Mutating an antibody Fv against a mycobacterial carrier protein

The target is a carrier domain-containing protein from Mycobacteriaceae. Its site is largely helical, with a hydrophobic patch bordered by polar and charged side chains.

Target sequence: MTDIREEVLALVAAMAPDTAGEPELSSALVGDLGYTSLRLLELSIAVERAFELPQLDQEMLAGVATVGDLVNLVQAQKEPI

Starting Fv: VH: EVQLVESGGGLVQPGGSLRLSCAASGFTISNYEMNWVRQAPGKGLEWVSWIEPDDSNKYYADSVKGRFTISRDNAKNSLSLQMNSLRDEDTAVYYCARLLLFIVTEDSNVWGQGTTVTVSS VL: DIQMTQSPSSVSASVGDRVTITCRASQGIDFLLAWYQQKPGKAPKFLIYAADRLVSGVPSRFSGSGSGTDFTLTISSLQPEDFATYYCLQVSEDGATFGGGTKVEIK

Here is the predicted structure of the unmutated complex.
């Protein structure tokens, strides 16, 4: 079974600016990792593609501040097994 | 009630300088890239400059490079545009904006009312 | 700077008509294109992001398509309130460029 946390952390690390430190679940995408709105858009689409999700809901995206919030969003979009 | 309010526009002669200011409320300016966009009378929109969070990266349209400087004061939650060596073609309404929506939220498209700069001899 | 060529510069159409506006980028920009509407005396209104994604609250008669270099905004059934000038905007890590604008006039 694929670990959603590990996959999201890997995407966030890959798409963060070069000056970002190693991301953790508590890391704020903007404040800690330096994500711009361009990078956030690219990340959201990468997440949709990686997890085969439909276009993410605007209300749900507005609630995403940390990597952990993004993990929770992805988990909520996946059906329970 | 996310708001942006520009000020500092006015009449200036060619070769002169002006400093525009933009006060932000309802959000923390240091968390977002911020923009200046201008519109000459009867003309289209022209992107002028943007500044990334942390002030580490600043970008300018070729038409203003070397003459304009974008900056922000995170303590005052405000954005500035220092305009030097002004030319007639710089005459426009200048908008402060949080433009570049790449994750859609209710507050993603925030523009000020604009401040008018007139460069005329 | 990336150049954006927007066409037509103006169009005159009747209520109910389908209106199509195009933008072409001078180099590939993937999906990083937005569409704005501006009415006289008003700040621009955000319509479309990521080439084809509708901003919340924008009527469904507006749609975007394209990727790479060629992009289209379509108004499927023009309404009287759609009289405005429309702009595409490309964004990159190095800056942004608006298209020249398309003025839509309603008969």
């Amino acid at each position: 079974m694929t670990d959603i946390r590990e996959e999201v952390l890997a995407l966030v690390a890959a798409m963060a600016p070069d000056t970002a430190g190693e991301p953790e679940l508590s890391s704020a995408l903007v404040g800690d990792l330096g994500y711009t709105s361009l990078r956030l858009l690219e990340l959201s689409i990468a997440v949709e593609r990686a997890f085969e999700l439909p276009q993410l809901d605007q209300e749900m995206l507005a609630g995403v501040a940390t990597v952990g919030d993004l993990v929770n969003l992805v988990q909520a979009q996946k059906e329970p097994i | 009630e996310v708001q942006l309010v520009e000020s500092g526009g006015g009449l200036v002669q060619p070769g002169g300088s002006l400093r525009l200011s933009c006060a932000a409320s309802g959000f923390t300016i240091s968390n977002y890239e911020m923009n200046w966009v201008r519109q000459a009378p009867g003309k289209g929109l022209e992107w002028v400059s943007w500044i990334e969070p942390d002030d580490s990266n600043k970008y300018y349209a070729d038409s203003v490079k070397g003459r304009f400087t974008i900056s922000r004061d995170n303590a005052k939650n405000s954005l500035s545009l220092q305009m030097n060596s002004l030319r007639d073609e710089d005459t426009a309404v200048y908008y402060c904006a949080r433009l570049l929506l790449f994750i859609v939220t209710e507050d993603s498209n925030v523009w000020g009312q604009g401040t008018t700069v007139t460069v005329s001899s | 700077d990336i150049q954006m060529t927007q066409s037509p510069s103006s169009v005159s159409a009747s209520v109910g008509d389908r209106v199509t506006i195009t933008c072409r980028a001078s180099q590939g920009i993937d999906f990083l294109l937005a569409w704005y509407q501006q009415k006289p005396g008003k700040a621009p209104k955000f319509l479309i992001y990521a080439a084809d994604r509708l901003v919340s609250g924008v009527p469904s008669r507006f749609s975007g398509s394209g990727s790479g270099t060629d992009f289209t905004l379509t108004i499927s059934s023009l309404q009287p309130e759609d009289f405005a000038t429309y702009y595409c905007l490309q964004v990159s890590e190095d800056g942004a460029t608006f298209g020249g604008g398309t003025k839509v006039e309603i008969k």

Numbering is sequential along each chain. Every structure and outcome here comes from computation, not from measurement.

At the start, heavy E33 hydrogen-bonds to the backbone of target S37, while CDR-H3 reaches target L41, Q58 and L61. The light chain covers target L38, L41, E42 and I45, and light R53 forms a salt bridge with target E48. Each mutant is built on and compared with the working design, the best so far, which changes only when a mutant beats it.

1. Heavy I103G + light E93P is flagged as a possible no-op for predicted affinity. Heavy G103 gives up the isoleucine's packing on target L61, while light P93 settles against target L38. Elsewhere, heavy L101 gains target S37 and light Y49 loses its hydrogen bond to target Q55. These gains and losses may cancel.

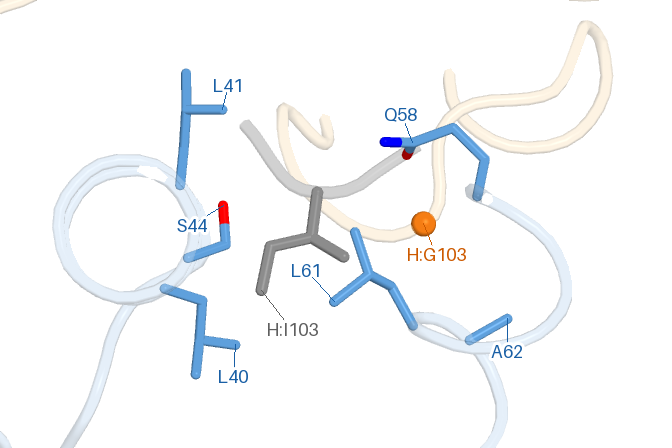
Heavy I103G, with the old side chain gray, the new residue orange, and target residues including Q58, L61 and A62 blue. Throughout, dashed lines are the polar contacts of just the one model drawn; only those that persist from model to model count as bonds in the text.

2. The binder bearing heavy E33T + light L32H underperforms the working design in prediction. Heavy E33 had bonded to target S37, and light L32 had rested on target L38. The mutant cannot be placed reliably, so contacts cannot explain the loss.

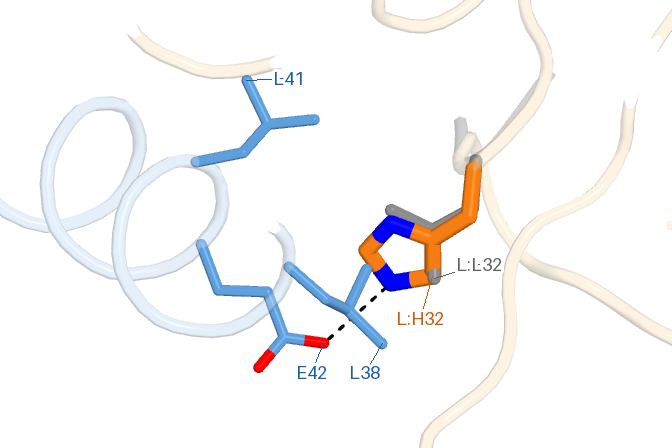
Light L32H beside target L38, L41 and E42.

3. The binder with light L32I + light S56K is predicted to match the working design. Light I32 keeps target L38 and adds L41 and E42, while light K56 makes a new salt bridge with target E59. Extra contacts need not make a better design.

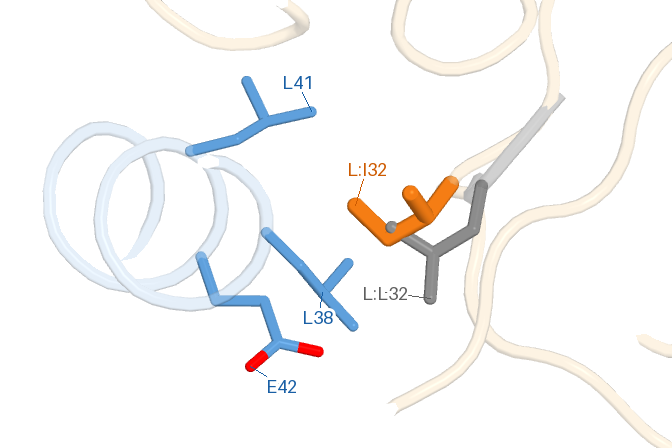
Light L32I with target L38, L41 and E42.

4. For heavy L101W + light Y49I, predicted affinity goes up. Heavy L101 had no stable contact, whereas tryptophan lies against target S37, L38 and L41 and bonds to S37 through its backbone. The broad ring plausibly covers this leucine patch well, outweighing light I49's loss of the target Q55 bond and most contact with L41. Light D30 also gains a salt bridge with target R49. Both mutations carry forward.

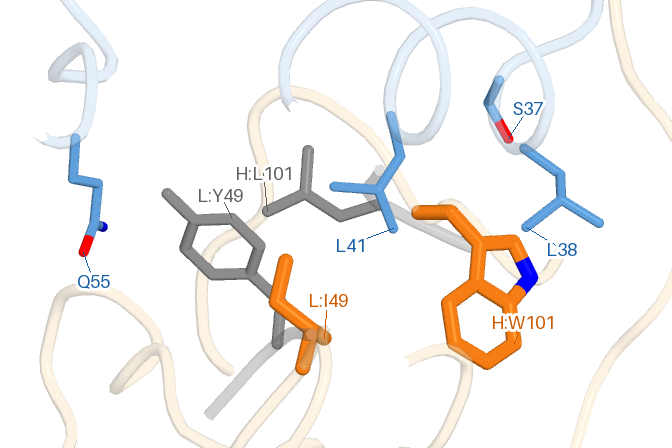
Heavy L101W and light Y49I with target S37, L38, L41 and Q55.

5. Heavy I103L + light D30E + light I49Y is flagged as a possible gain in predicted affinity. The restored light Y49 again rests on target L41. Heavy L103 keeps target L61 and A62 but not Q58, and light E30 loses the salt bridge to target R49. The tyrosine may be the useful change, though it is not isolated. This mutant becomes the working design.

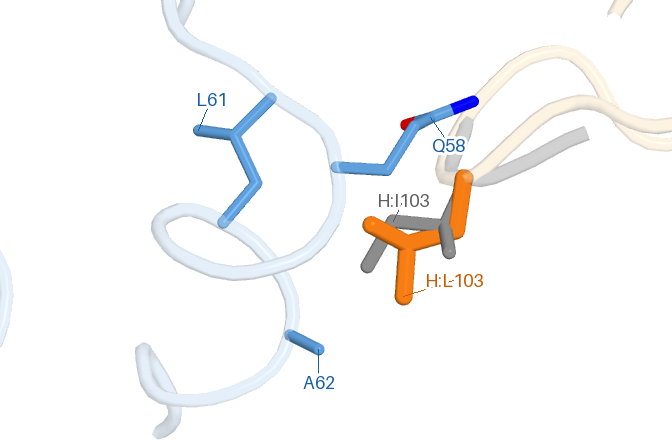
Heavy I103L near target Q58, L61 and A62.

6. The binder bearing heavy W101M + heavy F102L + light V91Y falls far below the working design in prediction. Heavy W101 had covered target L38 and L41, and heavy F102 target S37, L40 and L61. No dependable complex emerges, so the cause could be losing those rings, enlarging light V91, or both.

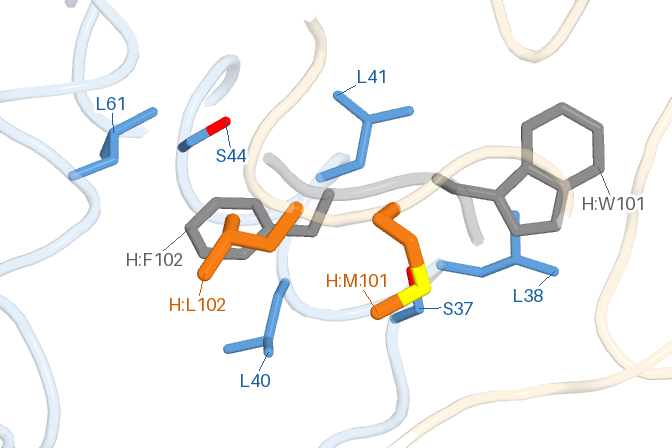
Heavy F102L and heavy W101M with target S37, L38, L40, L41 and L61.

7. The binder with heavy L99Y + light S92F is predicted to bind less well than the working design. Heavy position 99 only grazes target S37 either way, light F92 loses a faint contact with target L38, and heavy L103 gains a backbone bond to target Q58. These contacts do not explain the decline.

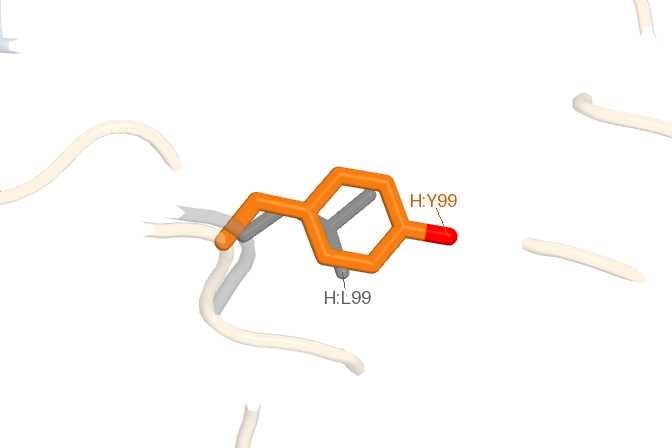
Heavy L99Y, with no target residue near enough to draw.

8. For heavy F102M + light R53F + light S92V, predicted affinity drops sharply. The mutant has no reliable binding geometry. It lacks both the heavy F102 ring that met target L40 and L61 and the light R53 charge that paired with target E48, and either loss could matter.

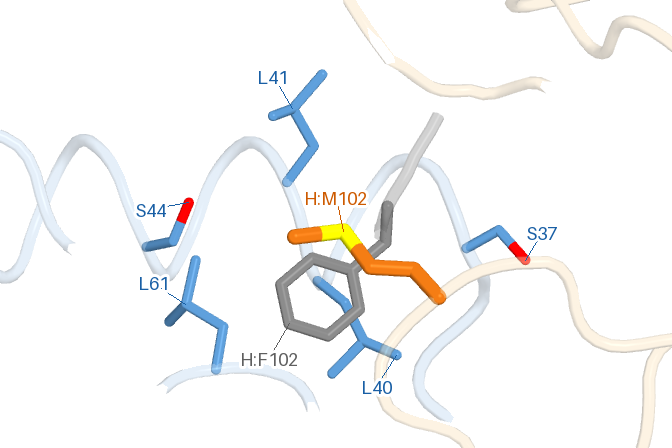
Heavy F102M with target S37, L40, L41, S44 and L61.

9. Heavy E52G + light G95S registers as possibly neutral for predicted affinity. Heavy G52 loses the glutamate's packing on target T36, and light position 95 makes no lasting contact in either form. That glutamate contact therefore seems dispensable.

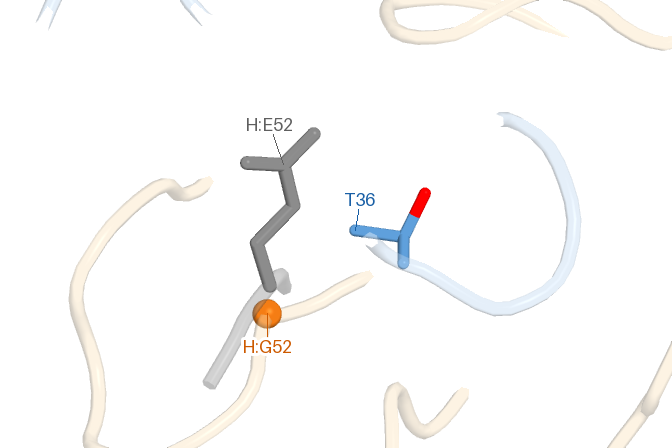
Heavy E52G beside target T36.

10. The binder bearing heavy L103Y + light V91Y trails the working design in prediction. Yet heavy Y103 keeps its packing on target L61 and A62 and adds hydrogen bonds to target Q58, L61 and V64, while light Y91 presses against target L38 and L41. The richer contacts leave the loss unexplained, although fitting two larger side chains may carry a cost.

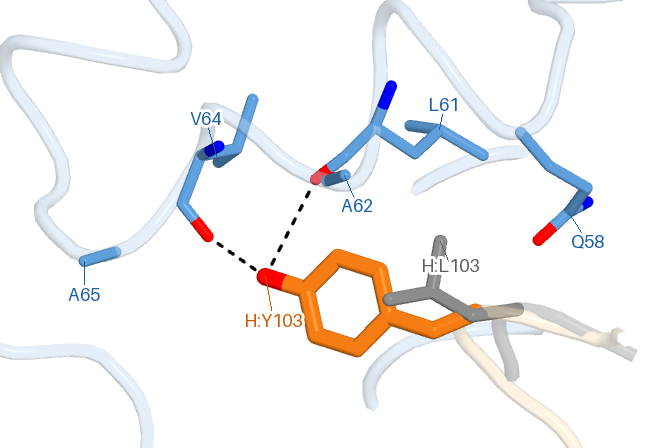
Heavy L103Y among target Q58, L61, A62 and V64.

11. The binder with heavy W101F + light S92N is expected to bind more weakly than the working design. Heavy F101 retains the backbone bond to target S37 and packing on L38 but loses L41. Light position 92 still only brushes target L38, so the smaller ring's shorter reach is the likelier cause.

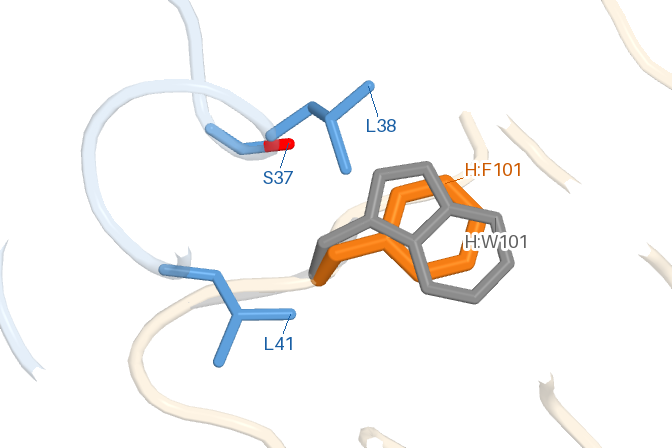
Heavy W101F with target S37, L38 and L41.

12. For heavy E33S + heavy F102Q, predicted affinity is far down. Heavy E33 had hydrogen-bonded to target S37 and to the backbone of S37 and L38; serine hardly reaches S37. Heavy Q102 bonds to S37 and meets target L40 and L41, but loses L61. Shortening a polar anchor and putting an amide among leucines may both hurt.

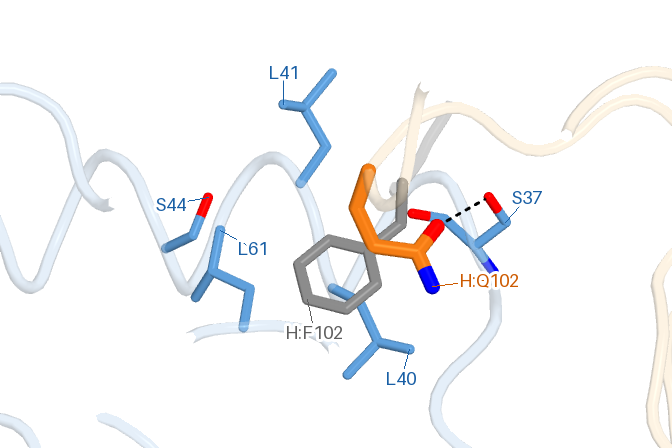
Heavy F102Q with target S37, L40, L41 and L61.

13. Heavy L100V + light L32P is flagged as possibly leaving predicted affinity unchanged. Heavy position 100 stays at the fringe of target S37. Light P32 trades target E42 for L38 and L41, perhaps offsetting other light-chain packing lost at target L41, I45 and R49.

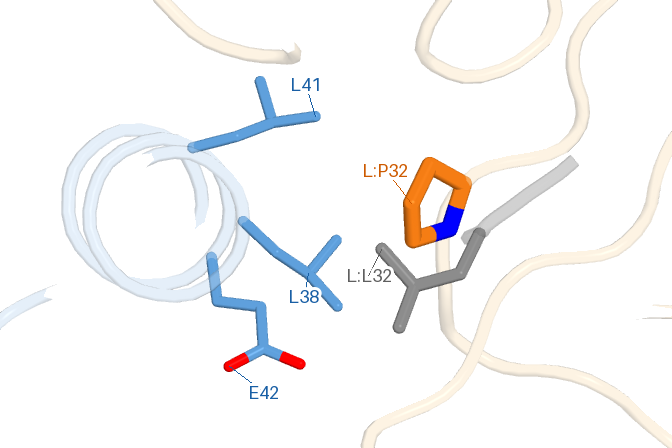
Light L32P near target L38, L41 and E42.

14. The binder bearing heavy P53V + heavy L103P outperforms the working design in prediction. Heavy V53 loses a marginal contact with target T36, and heavy P103 keeps target A62 but releases L61. Next door, heavy F102 gains target L41 and S44. Proline restricts the backbone and may seat that ring better, though the two mutations are not separated. Both are kept.

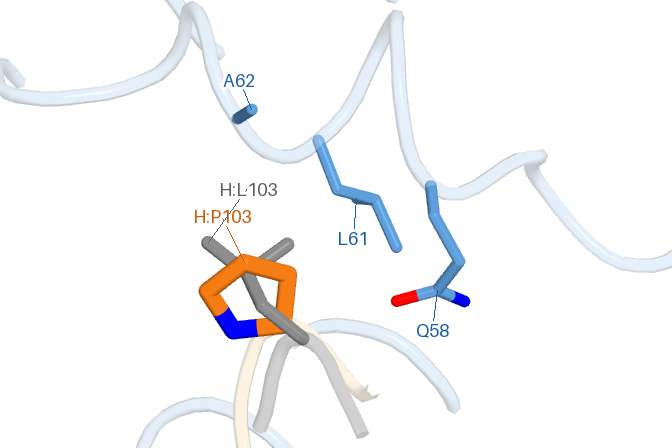
Heavy L103P with target Q58, L61 and A62.

15. The binder with heavy D54G + heavy W101F + light V91Y is predicted to bind far less well than the working design. Heavy position 54 stays out of contact. Heavy F101 loses the tryptophan's backbone bond and packing, merely skimming target S37 and L41. Light Y91 now lies on target L38 and L41, possibly competing for the same patch.

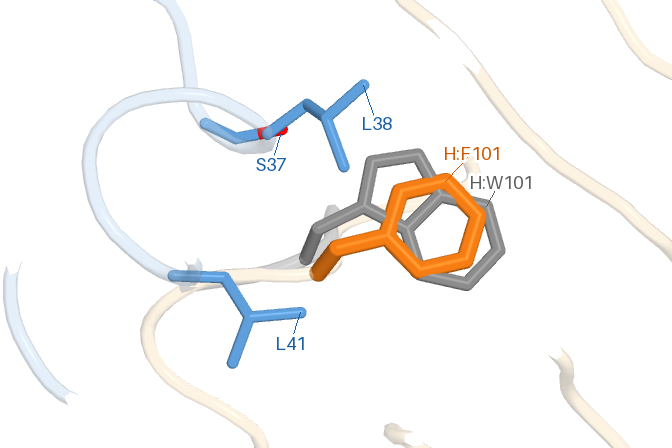
Heavy W101F beside target S37, L38 and L41.

16. For heavy E33K + heavy L100Y + heavy F102L, predicted affinity falls steeply. No trustworthy complex is obtained. Charge reversal where heavy E33 bonded to target S37 is one suspect, as are added bulk at heavy position 100 and loss of the heavy F102 ring from target L40, L41 and L61.

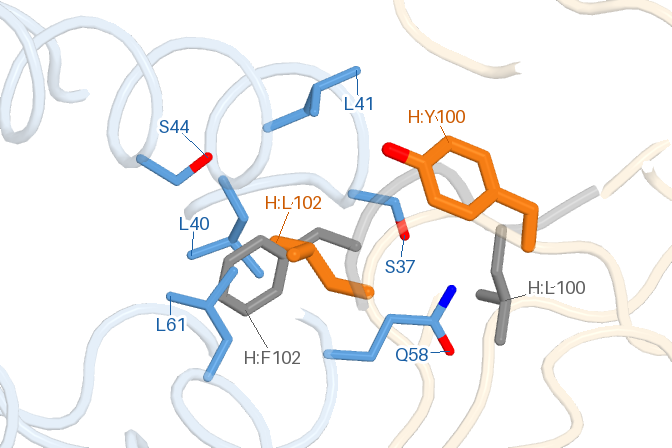
Heavy F102L and heavy L100Y with target S37, L40, L41, S44 and L61.

17. Heavy W50T + heavy V104K is flagged as a possible large loss of predicted affinity. Heavy T50 loses the tryptophan's packing on target T36, and the backbone bond to target Q58 shifts from heavy position 104 to P103. Heavy E33 also loses a bond to target S37, and heavy W101 loses target L41, suggesting that the disturbance spreads across the interface.

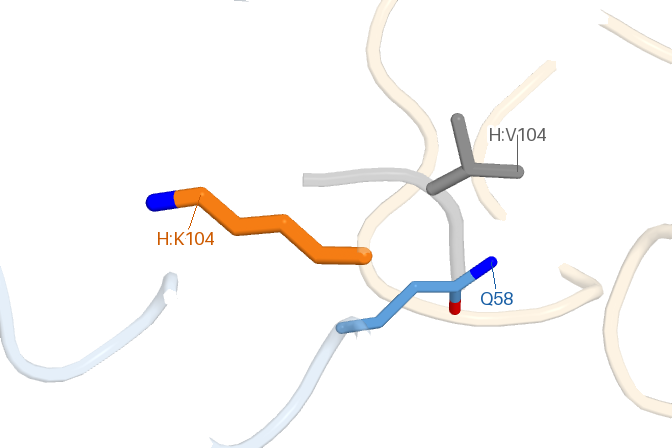
Heavy V104K beside target Q58.

The best design overall is mutant 14, predicted to be far better than the start, with a confidently modelled interface. It carries heavy P53V + heavy L101W + heavy I103P + light D30E.

Final Fv: VH: EVQLVESGGGLVQPGGSLRLSCAASGFTISNYEMNWVRQAPGKGLEWVSWIEVDDSNKYYADSVKGRFTISRDNAKNSLSLQMNSLRDEDTAVYYCARLLWFPVTEDSNVWGQGTTVTVSS VL: DIQMTQSPSSVSASVGDRVTITCRASQGIEFLLAWYQQKPGKAPKFLIYAADRLVSGVPSRFSGSGSGTDFTLTISSLQPEDFATYYCLQVSEDGATFGGGTKVEIK

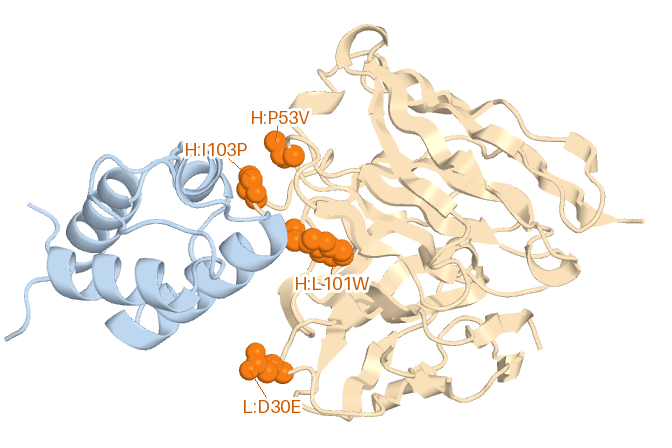
The final complex, with the target pale blue, the binder pale orange, and side chains that differ from the start as orange spheres.

The predictions favor two aromatics on the target's leucine patch: tryptophan at heavy 101 over target L38 and L41, and phenylalanine at heavy 102 against target L40, L41 and L61. Beside them, they favor glutamate at heavy 33, hydrogen-bonding to target S37. Every mutant replacing one of these fares worse, although always with other mutations present.

Around this core, the favored design has proline at heavy 103 and retains heavy W50 and V104, light Y49 on target L41, light F31 on target I45, and light R53 opposite target E48. Heavy 52 appears tolerant, and light 32 accepts isoleucine or proline. The predictions discourage shrinking the central rings, shortening heavy E33 or reversing its charge, and probably placing tyrosine at light 91. They give no support to choosing a mutation simply because it adds contacts.